The binder covered a patch of a SnoaL-like protein where a helix, a short stretch of strand and neighboring loops came together. The helix offered small polar side chains, a glutamate and a tryptophan. One loop carried a valine, a lysine and a phenylalanine, while the strand contributed a lysine with an aspartate close by.

The target sequence: MNAALRFKAAVEAGDIVGATEFFADDITFHSPVKFRPFEGIDTVRALFGVLQRTFEDFRYVGQYDGPDGHVLHFRTVVDGKQVEGIDLIELDADGRIGTFTVMIRPHSALTTVGEAVWAGLVADGVVS

The starting design, a 90-residue minibinder: SVPESEIDTTTPEGIAQWVQHRSQLWLKFLQGLNFMPTLAIEEAGKALARVEADPSATKAEAWAILDAAKAKVMVEVAAQQDEEQRRARQ

A model of the two together, with the target as the first chain:
Amino acid sequence: MNAALRFKAAVEAGDIVGATEFFADDITFHSPVKFRPFEGIDTVRALFGVLQRTFEDFRYVGQYDGPDGHVLHFRTVVDGKQVEGIDLIELDADGRIGTFTVMIRPHSALTTVGEAVWAGLVADGVVS
Amino acid sequence: SVPESEIDTTTPEGIAQWVQHRSQLWLKFLQGLNFMPTLAIEEAGKALARVEADPSATKAEAWAILDAAKAKVMVEVAAQQDEEQRRARQ
């Protein structure tokens, strides 16, 4: 089972932070709002701690696999808003997740997720 | 300063207080993107004024008003993100 499927299984078991065990140490995470990515396992794992307590009723509703990557289609609730998005996952040469890109719709849901995640990162001292 | 869970959105005063609370969270998020706050403060103020002018406004209507204000500002945030991308190519 490849790292993307193991990541999906861990998230579906309710362990979003634990799913980061499948990330490369030099993981690049592209948020759906901010152009500049988060870099490195320590920062990305802290980000996933915020995601775990922010996303309510998180579930994957589709999976699409190709030669160049994996797309996991998700739905969740943040601050009472319905959120729909995808995780684009690309494996590195060692079979670990090297790049993780999130895209979200609709626009108001994207903004609400950005607000909640930033507030959590500030609260945890990950950002200023 | 008041946790969102303690705001009573069954009253017009509580809905206005809730709009102010959500606006503060939004402004902090924009600060995290290094986005100049002037436009966002103006649009948040207009949203609050609209909610205050209608004592029958529900929380759902207040969300919609605030979302519309945010959408106007997020166009400019997207333009800033595009510029950061352009700079990174150089």
């Amino acid at each position: 089972m490849n790292a993307a499927l193991r990541f999906k299984a861990a998230v579906e078991a309710g362990d979003i932070v634990g799913a980061t065990e499948f990330f490369a140490d030099d993981i690049t995470f592209h948020s759906p709002v901010k152009f500049r990515p988060f870099e490195g396992i320590d920062t990305v794992r802290a980000l996933f701690g915020v995601l775990q307590r922010t996303f309510e009723d998180f579930r994957y509703v589709g999976q699409y696999d190709g030669p160049d990557g994996h797309v996991l289609h998700f739905r969740t609730v943040v601050d009472g808003k319905q959120v729909e998005g995808i995780d684009l996952i690309e494996l590195d040469a060692d079979g670990r997740i090297g790049t993780f890109t999130v895209m979200i719709r609709p626009h108001s849901a994207l903004t609400t997720v950005g607000e909640a995640v930033w507030a959590g990162l500030v609260a945890d001292g990950v950002v200023s | 300063s008041v946790p969102e869970s303690e705001i009573d959105t069954t009253t017009p005063e509580g809905i206005a207080q809730w709009v102010q609370h959500r606006s503060q969270l939004w402004l902090k998020f924009l600060q995290g993107l290094n986005f100049m706050p002037t436009l966002a403060i103006e649009e948040a103020g207009k949203a609050l004024a609209r909610v205050e002018a209608d004592p029958s406004a529900t929380k759902a209507e207040a969300w919609a008003i605030l979302d519309a204000a945010k959408a106007k500002v997020m166009v400019e945030v997207a333009a800033q993100q595009d510029e950061e991308q352009r700079r990174a190519r150089q």

Every structure and every effect on binding here came from a model that predicted the complex and judged its interface, and none was measured.

The binder met the target with its first and third helices. Each design below made a single swap in the parent sequence, meaning the best-ranked variant up to that point, and was compared with that parent.

## Design 1: p.Leu33Val

The swap p.Leu33Val made the design far less likely to bind, by the model. In the parent sequence, Leu33 on the binder's first helix rested against Val33 and Lys34 in the target's loop. With valine there, the model could not place the binder reliably. Valine is shorter than leucine and less comfortable in a helix, so either lost reach or a less stable helix may have been responsible. Leucine stayed.

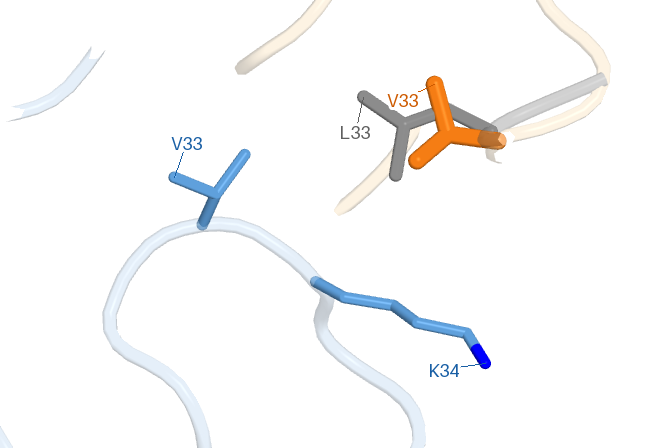
The p.Leu33Val variant is overlaid on its parent's pose, with the old side chain in gray, the new one in orange, and target Val33 and Lys34 in blue. The close-ups each come from a single predicted structure, whose polar contacts are dashed; the description keeps to bonds found in a majority of the models.

## Design 2: p.Trp26Phe

With p.Trp26Phe, the design was expected to be a much stronger binder. Trp26, on the binder's first helix, had lain against target Glu115. Phenylalanine kept that contact and also reached target Thr111, although binder Phe29 lost its contact with target Trp118. The smaller ring may have fitted more snugly against the target helix, where Thr111 and Glu115 sat about a turn apart. This design became the parent sequence.

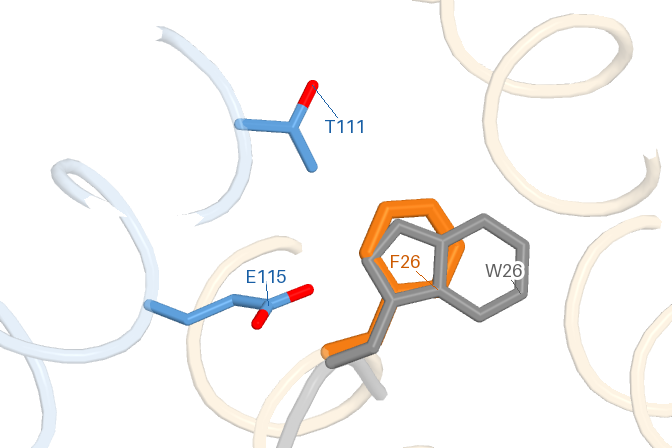
The p.Trp26Phe swap is shown beside target Thr111 and Glu115.

## Design 3: p.Gly32Trp

The model judged p.Gly32Trp far less likely to bind. Gly32 on the binder's first helix had only grazed target Lys34 and Trp118. Tryptophan pressed against both, reached target Phe38, and made a backbone hydrogen bond to Lys34.

Other contacts changed around it. Binder Lys28 now leaned on target Trp118 but lost its backbone hydrogen bond to that residue. The salt bridge from binder Arg22 to target Glu115 disappeared, as did the contact between binder Met74 and target Thr111. The bulky ring seemed to gain its local contacts at the expense of the wider interface, and glycine was retained.

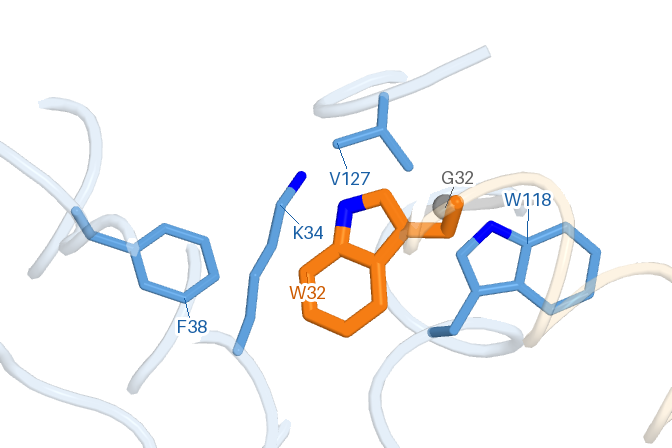
The p.Gly32Trp swap appears among target Lys34, Phe38, Trp118 and Val127.

## Design 4: p.Gln81His

A much weaker binder was expected from p.Gln81His. Gln81, on the binder's third helix, had formed a hydrogen bond to the backbone of target Phe35, whereas the histidine variant yielded no trustworthy arrangement of the complex. Histidine can also form hydrogen bonds, but its rigid ring may have been unable to put a polar atom where glutamine's flexible arm did. The swap was dropped.

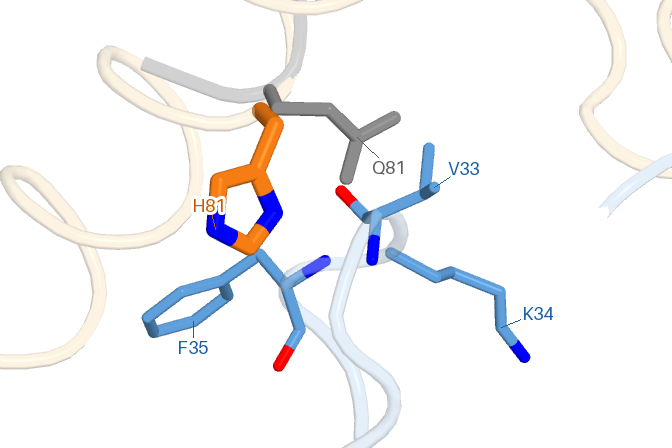
The p.Gln81His variant is superimposed on its parent's pose near target Val33, Lys34 and Phe35.

## Design 5: p.Gln81Ile

The design carrying p.Gln81Ile was less likely to bind, according to the model. Isoleucine has no polar group on its side chain, and the hydrogen bond to target Phe35 gave way to a faint touch. Binder Ala88 also lost contact with Phe35, and binder Met74 with target Thr111. This suggested that the glutamine helped hold the third helix against the target. The parent sequence was unchanged.

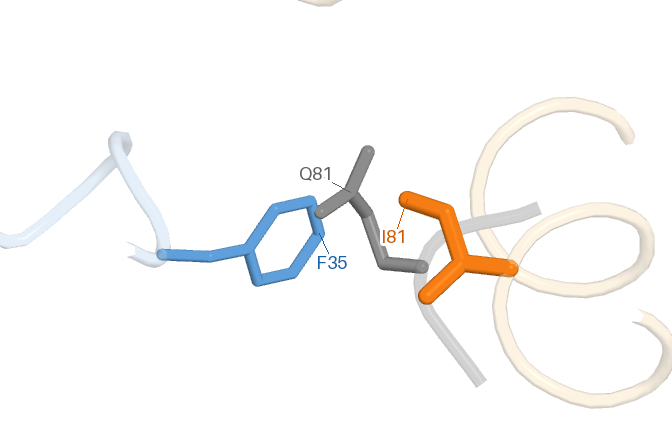
The p.Gln81Ile swap is shown by target Phe35, with the parent binder overlaid on the new pose.

## Design 6: p.Asp67Tyr

After p.Asp67Tyr, the design was expected to be a far weaker binder. Asp67 on the binder's third helix had formed a salt bridge with Lys81 on the target's strand. With tyrosine, the model found no dependable binding position. Replacing a compact negative charge with a large neutral ring probably cost a useful attraction to the lysine, so aspartate remained.

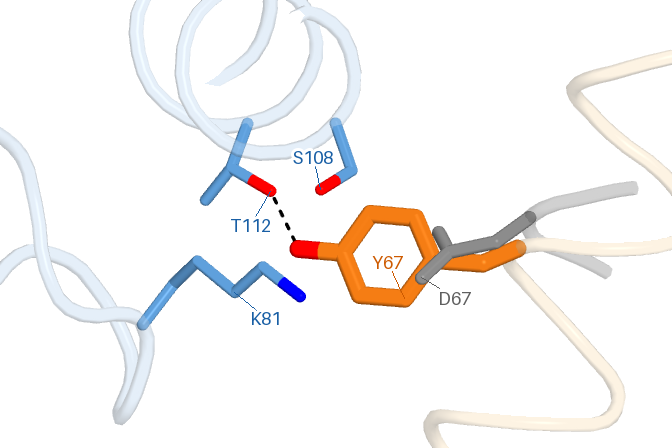
The p.Asp67Tyr swap is drawn with target Lys81, Ser108 and Thr112.

## Design 7: p.Gln81Glu

By the model, p.Gln81Glu left the design less likely to bind. Glutamate only brushed target Val33 and Lys34, without the parent's hydrogen bond to target Phe35, and binder Met74 no longer rested on target Thr111. Glutamate has nearly the shape of glutamine, but it is charged and normally cannot donate a hydrogen bond from its side chain. The amide itself therefore seemed to matter, and the swap was not kept.

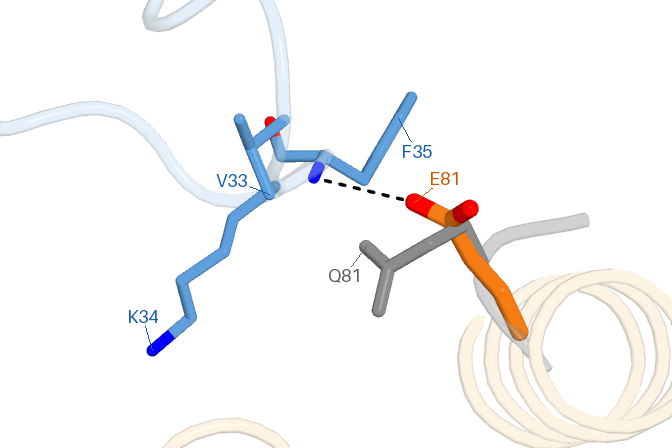
The p.Gln81Glu swap sits next to target Val33, Lys34 and Phe35.

## Design 8: p.Gln85Ala

The swap p.Gln85Ala gave a design expected to be a stronger binder. Position 85, on the binder's third helix, lay against target Phe35 both before and after, so the contacts alone did not explain the gain. Alanine favors helices, and its small methyl group may have given the target's ring an easier surface to rest on. The swap joined p.Trp26Phe in the parent sequence.

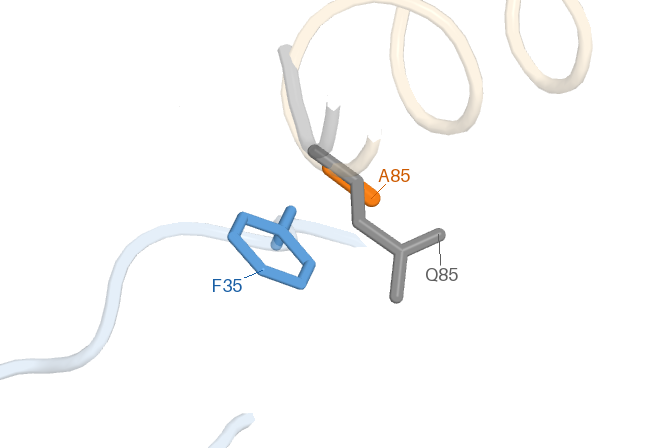
The p.Gln85Ala swap is shown against target Phe35.

## Design 9: p.Gln81Ile alongside Ala85

Made in the updated parent sequence, p.Gln81Ile was far less likely to bind, by the model. Here binder Gln81 leaned on target Lys34 as well as hydrogen bonding to the backbone of target Phe35. Isoleucine made only glancing contact with target Val33 and Phe35. The penalty was larger than in Design 5, perhaps because glutamine was doing more in this parent, and glutamine stayed.

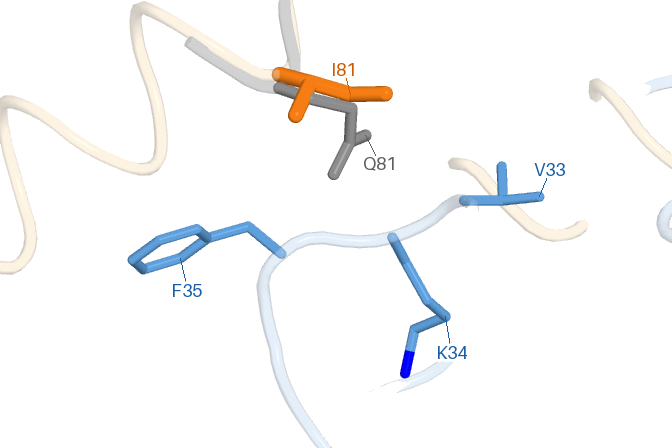
The p.Gln81Ile swap appears with target Val33, Lys34 and Phe35.

## Design 10: p.Trp63Glu

The model rated p.Trp63Glu more likely to bind. Trp63 on the binder's third helix had rested on target Asp79 and Lys81. Glutamate exchanged that packing for a salt bridge to Lys81, which already paired with binder Asp67. The two binder acids sat about a helical turn apart, facing the same way, and a complementary charge apparently suited this polar spot better than a large ring. The swap was carried into the parent sequence.

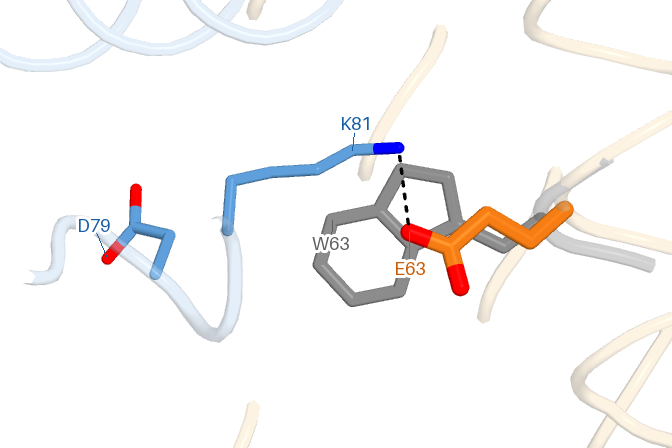
The p.Trp63Glu swap is drawn beside target Asp79 and Lys81.

## Design 11: p.Leu25His

The p.Leu25His design was expected to be a much weaker binder. Leu25 on the binder's first helix had only skimmed target Glu115 and Ala119, yet with histidine the model could not settle on a convincing complex. Such light contacts did not account for so large a drop. A polar ring may have disturbed the binder's own packing or its approach to the target helix. The swap was discarded.

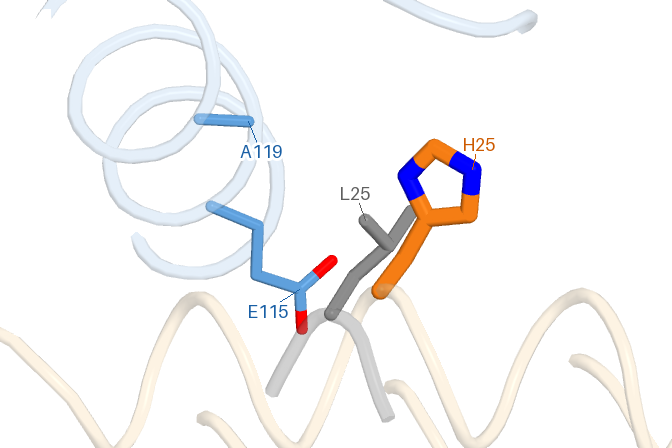
The p.Leu25His variant is placed on its parent's pose near target Glu115 and Ala119.

## Design 12: p.Gln81Met

With p.Gln81Met, binding became less likely in the model's estimate. Binder Gln81 had lain against target Lys34 and bonded to the backbone of target Phe35, while methionine made only light contact with those residues and target Val33. Methionine is long and flexible like glutamine but lacks the amide, so reach alone seemed insufficient. The parent sequence stood.

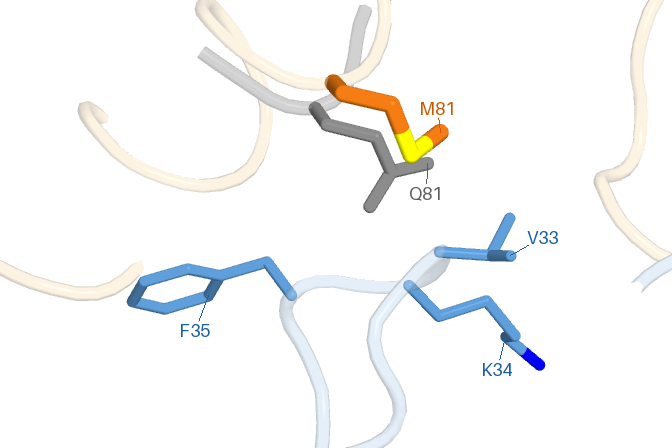
The p.Gln81Met swap is shown facing target Val33, Lys34 and Phe35.

## Design 13: p.Leu25Phe

The swap p.Leu25Phe was expected to make a weaker binder. Phenylalanine sat firmly against target Ala119, which leucine had only grazed, but binder Arg22 lost its packing against target Asp79. Together with the histidine result, this hinted that a flat, rigid ring fitted binder position 25 less well than a branched aliphatic chain. Leucine was kept.

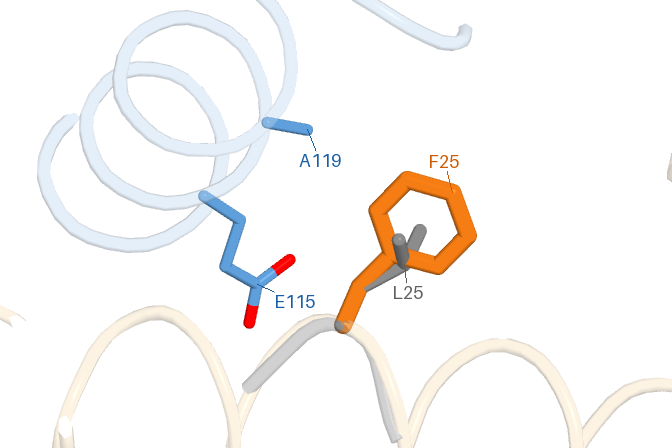
The p.Leu25Phe swap appears beside target Glu115 and Ala119.

## Design 14: p.Ala62Val

According to the model, p.Ala62Val made the design far less likely to bind. Ala62 on the binder's third helix had no consistent contact with the target, and the valine variant could not be positioned with any certainty. Interface contacts offered no explanation. Valine's branched side chain may have strained the helix or crowded the binder's fold, and the swap was left behind.

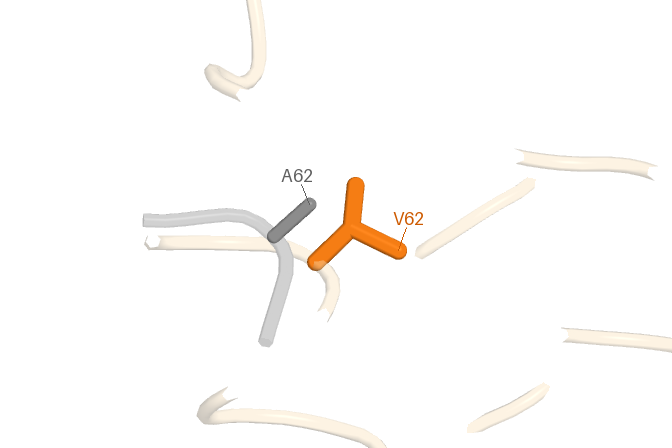
The p.Ala62Val variant is overlaid on its parent's pose, with no target residue near enough to draw.

## Design 15: p.Asp67Tyr alongside Glu63

In a parent sequence that now carried Glu63, p.Asp67Tyr was again expected to give a far weaker binder. The swap removed the acid through which binder position 67 paired with target Lys81, and the predicted complex once more became unreliable. The neighboring glutamate apparently could not compensate, whether the trouble lay in the lost charge or the added bulk. Aspartate stayed.

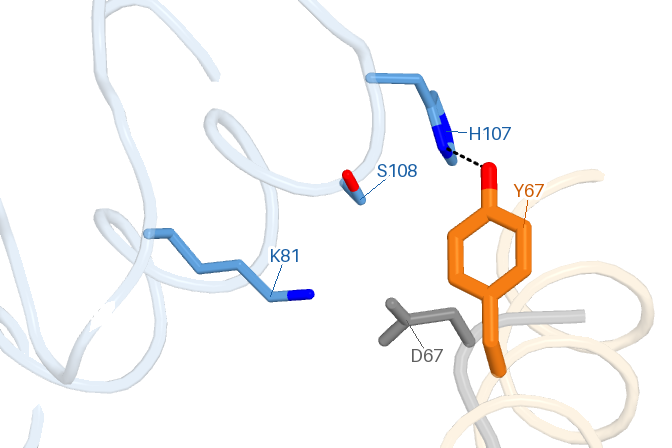
The p.Asp67Tyr swap is shown with target Lys81, His107 and Ser108.

## Design 16: p.Gln81Tyr

The model found the p.Gln81Tyr design much less likely to bind. Tyrosine lay against target Val33, Lys34 and Phe35, but glutamine's hydrogen bond to the Phe35 backbone was gone and the binder shifted on the target. As with every other replacement here, the missing amide was a plausible cause, and broader packing did not make up for it. The swap was not adopted.

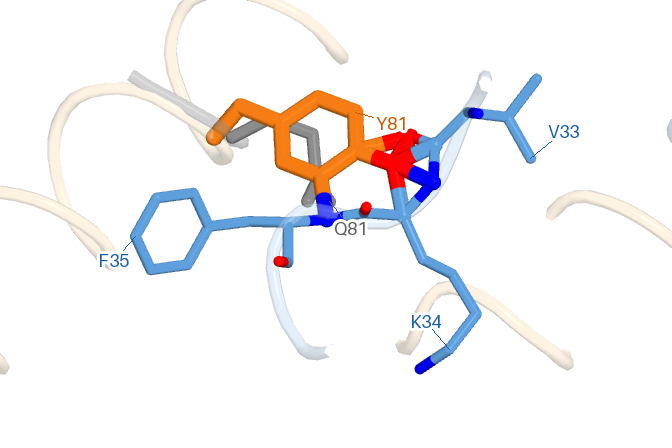
The p.Gln81Tyr swap is drawn against target Val33, Lys34 and Phe35.

## What the predictions favored

The best overall was Design 10, which combined p.Trp26Phe, p.Trp63Glu and p.Gln85Ala and was expected to be a much stronger binder than the starting design.

Its sequence: SVPESEIDTTTPEGIAQWVQHRSQLFLKFLQGLNFMPTLAIEEAGKALARVEADPSATKAEAEAILDAAKAKVMVEVAAQQDEEARRARQ

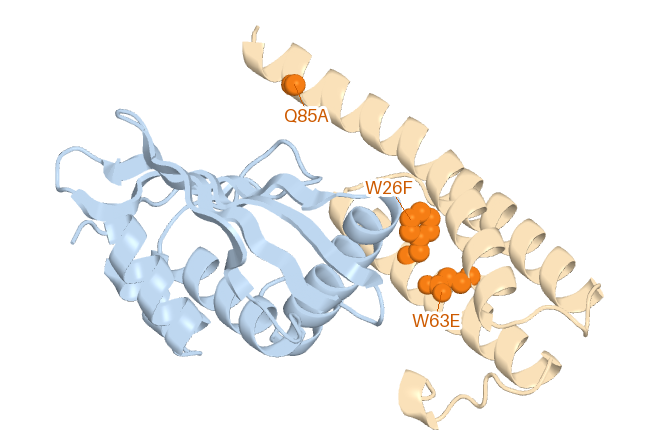
The whole final complex shows the target in pale blue and the binder in pale orange, with side chains that differ from the start as orange spheres.

Along the target helix, the predictions favored phenylalanine over tryptophan at binder position 26, against target Thr111 and Glu115. Around it, binder Arg22 and Lys70 formed salt bridges to Glu115, with Arg22 also pairing with target Asp79. Binder Phe29 and Met74 supplied packing, and binder Lys28 made a backbone hydrogen bond to target Trp118. These surrounding positions were never varied, so their preferences remained untested.

At target Lys81, the model preferred negative charge, supplied by binder Glu63 and Asp67. Along the target loop from Val33 to Phe35, it favored leucine at binder position 33, a hydrogen-bonding glutamine at 81 and a small alanine at 85, which met the target's Phe35 together with binder Glu84 and Ala88.

The changes to avoid, by these predictions, were replacing the amide at binder position 81, introducing rings at 25, 32 or 67, and putting valine at 33 or 62. Larger side chains that gained local packing while displacing established contacts were consistently expected to give weaker binders.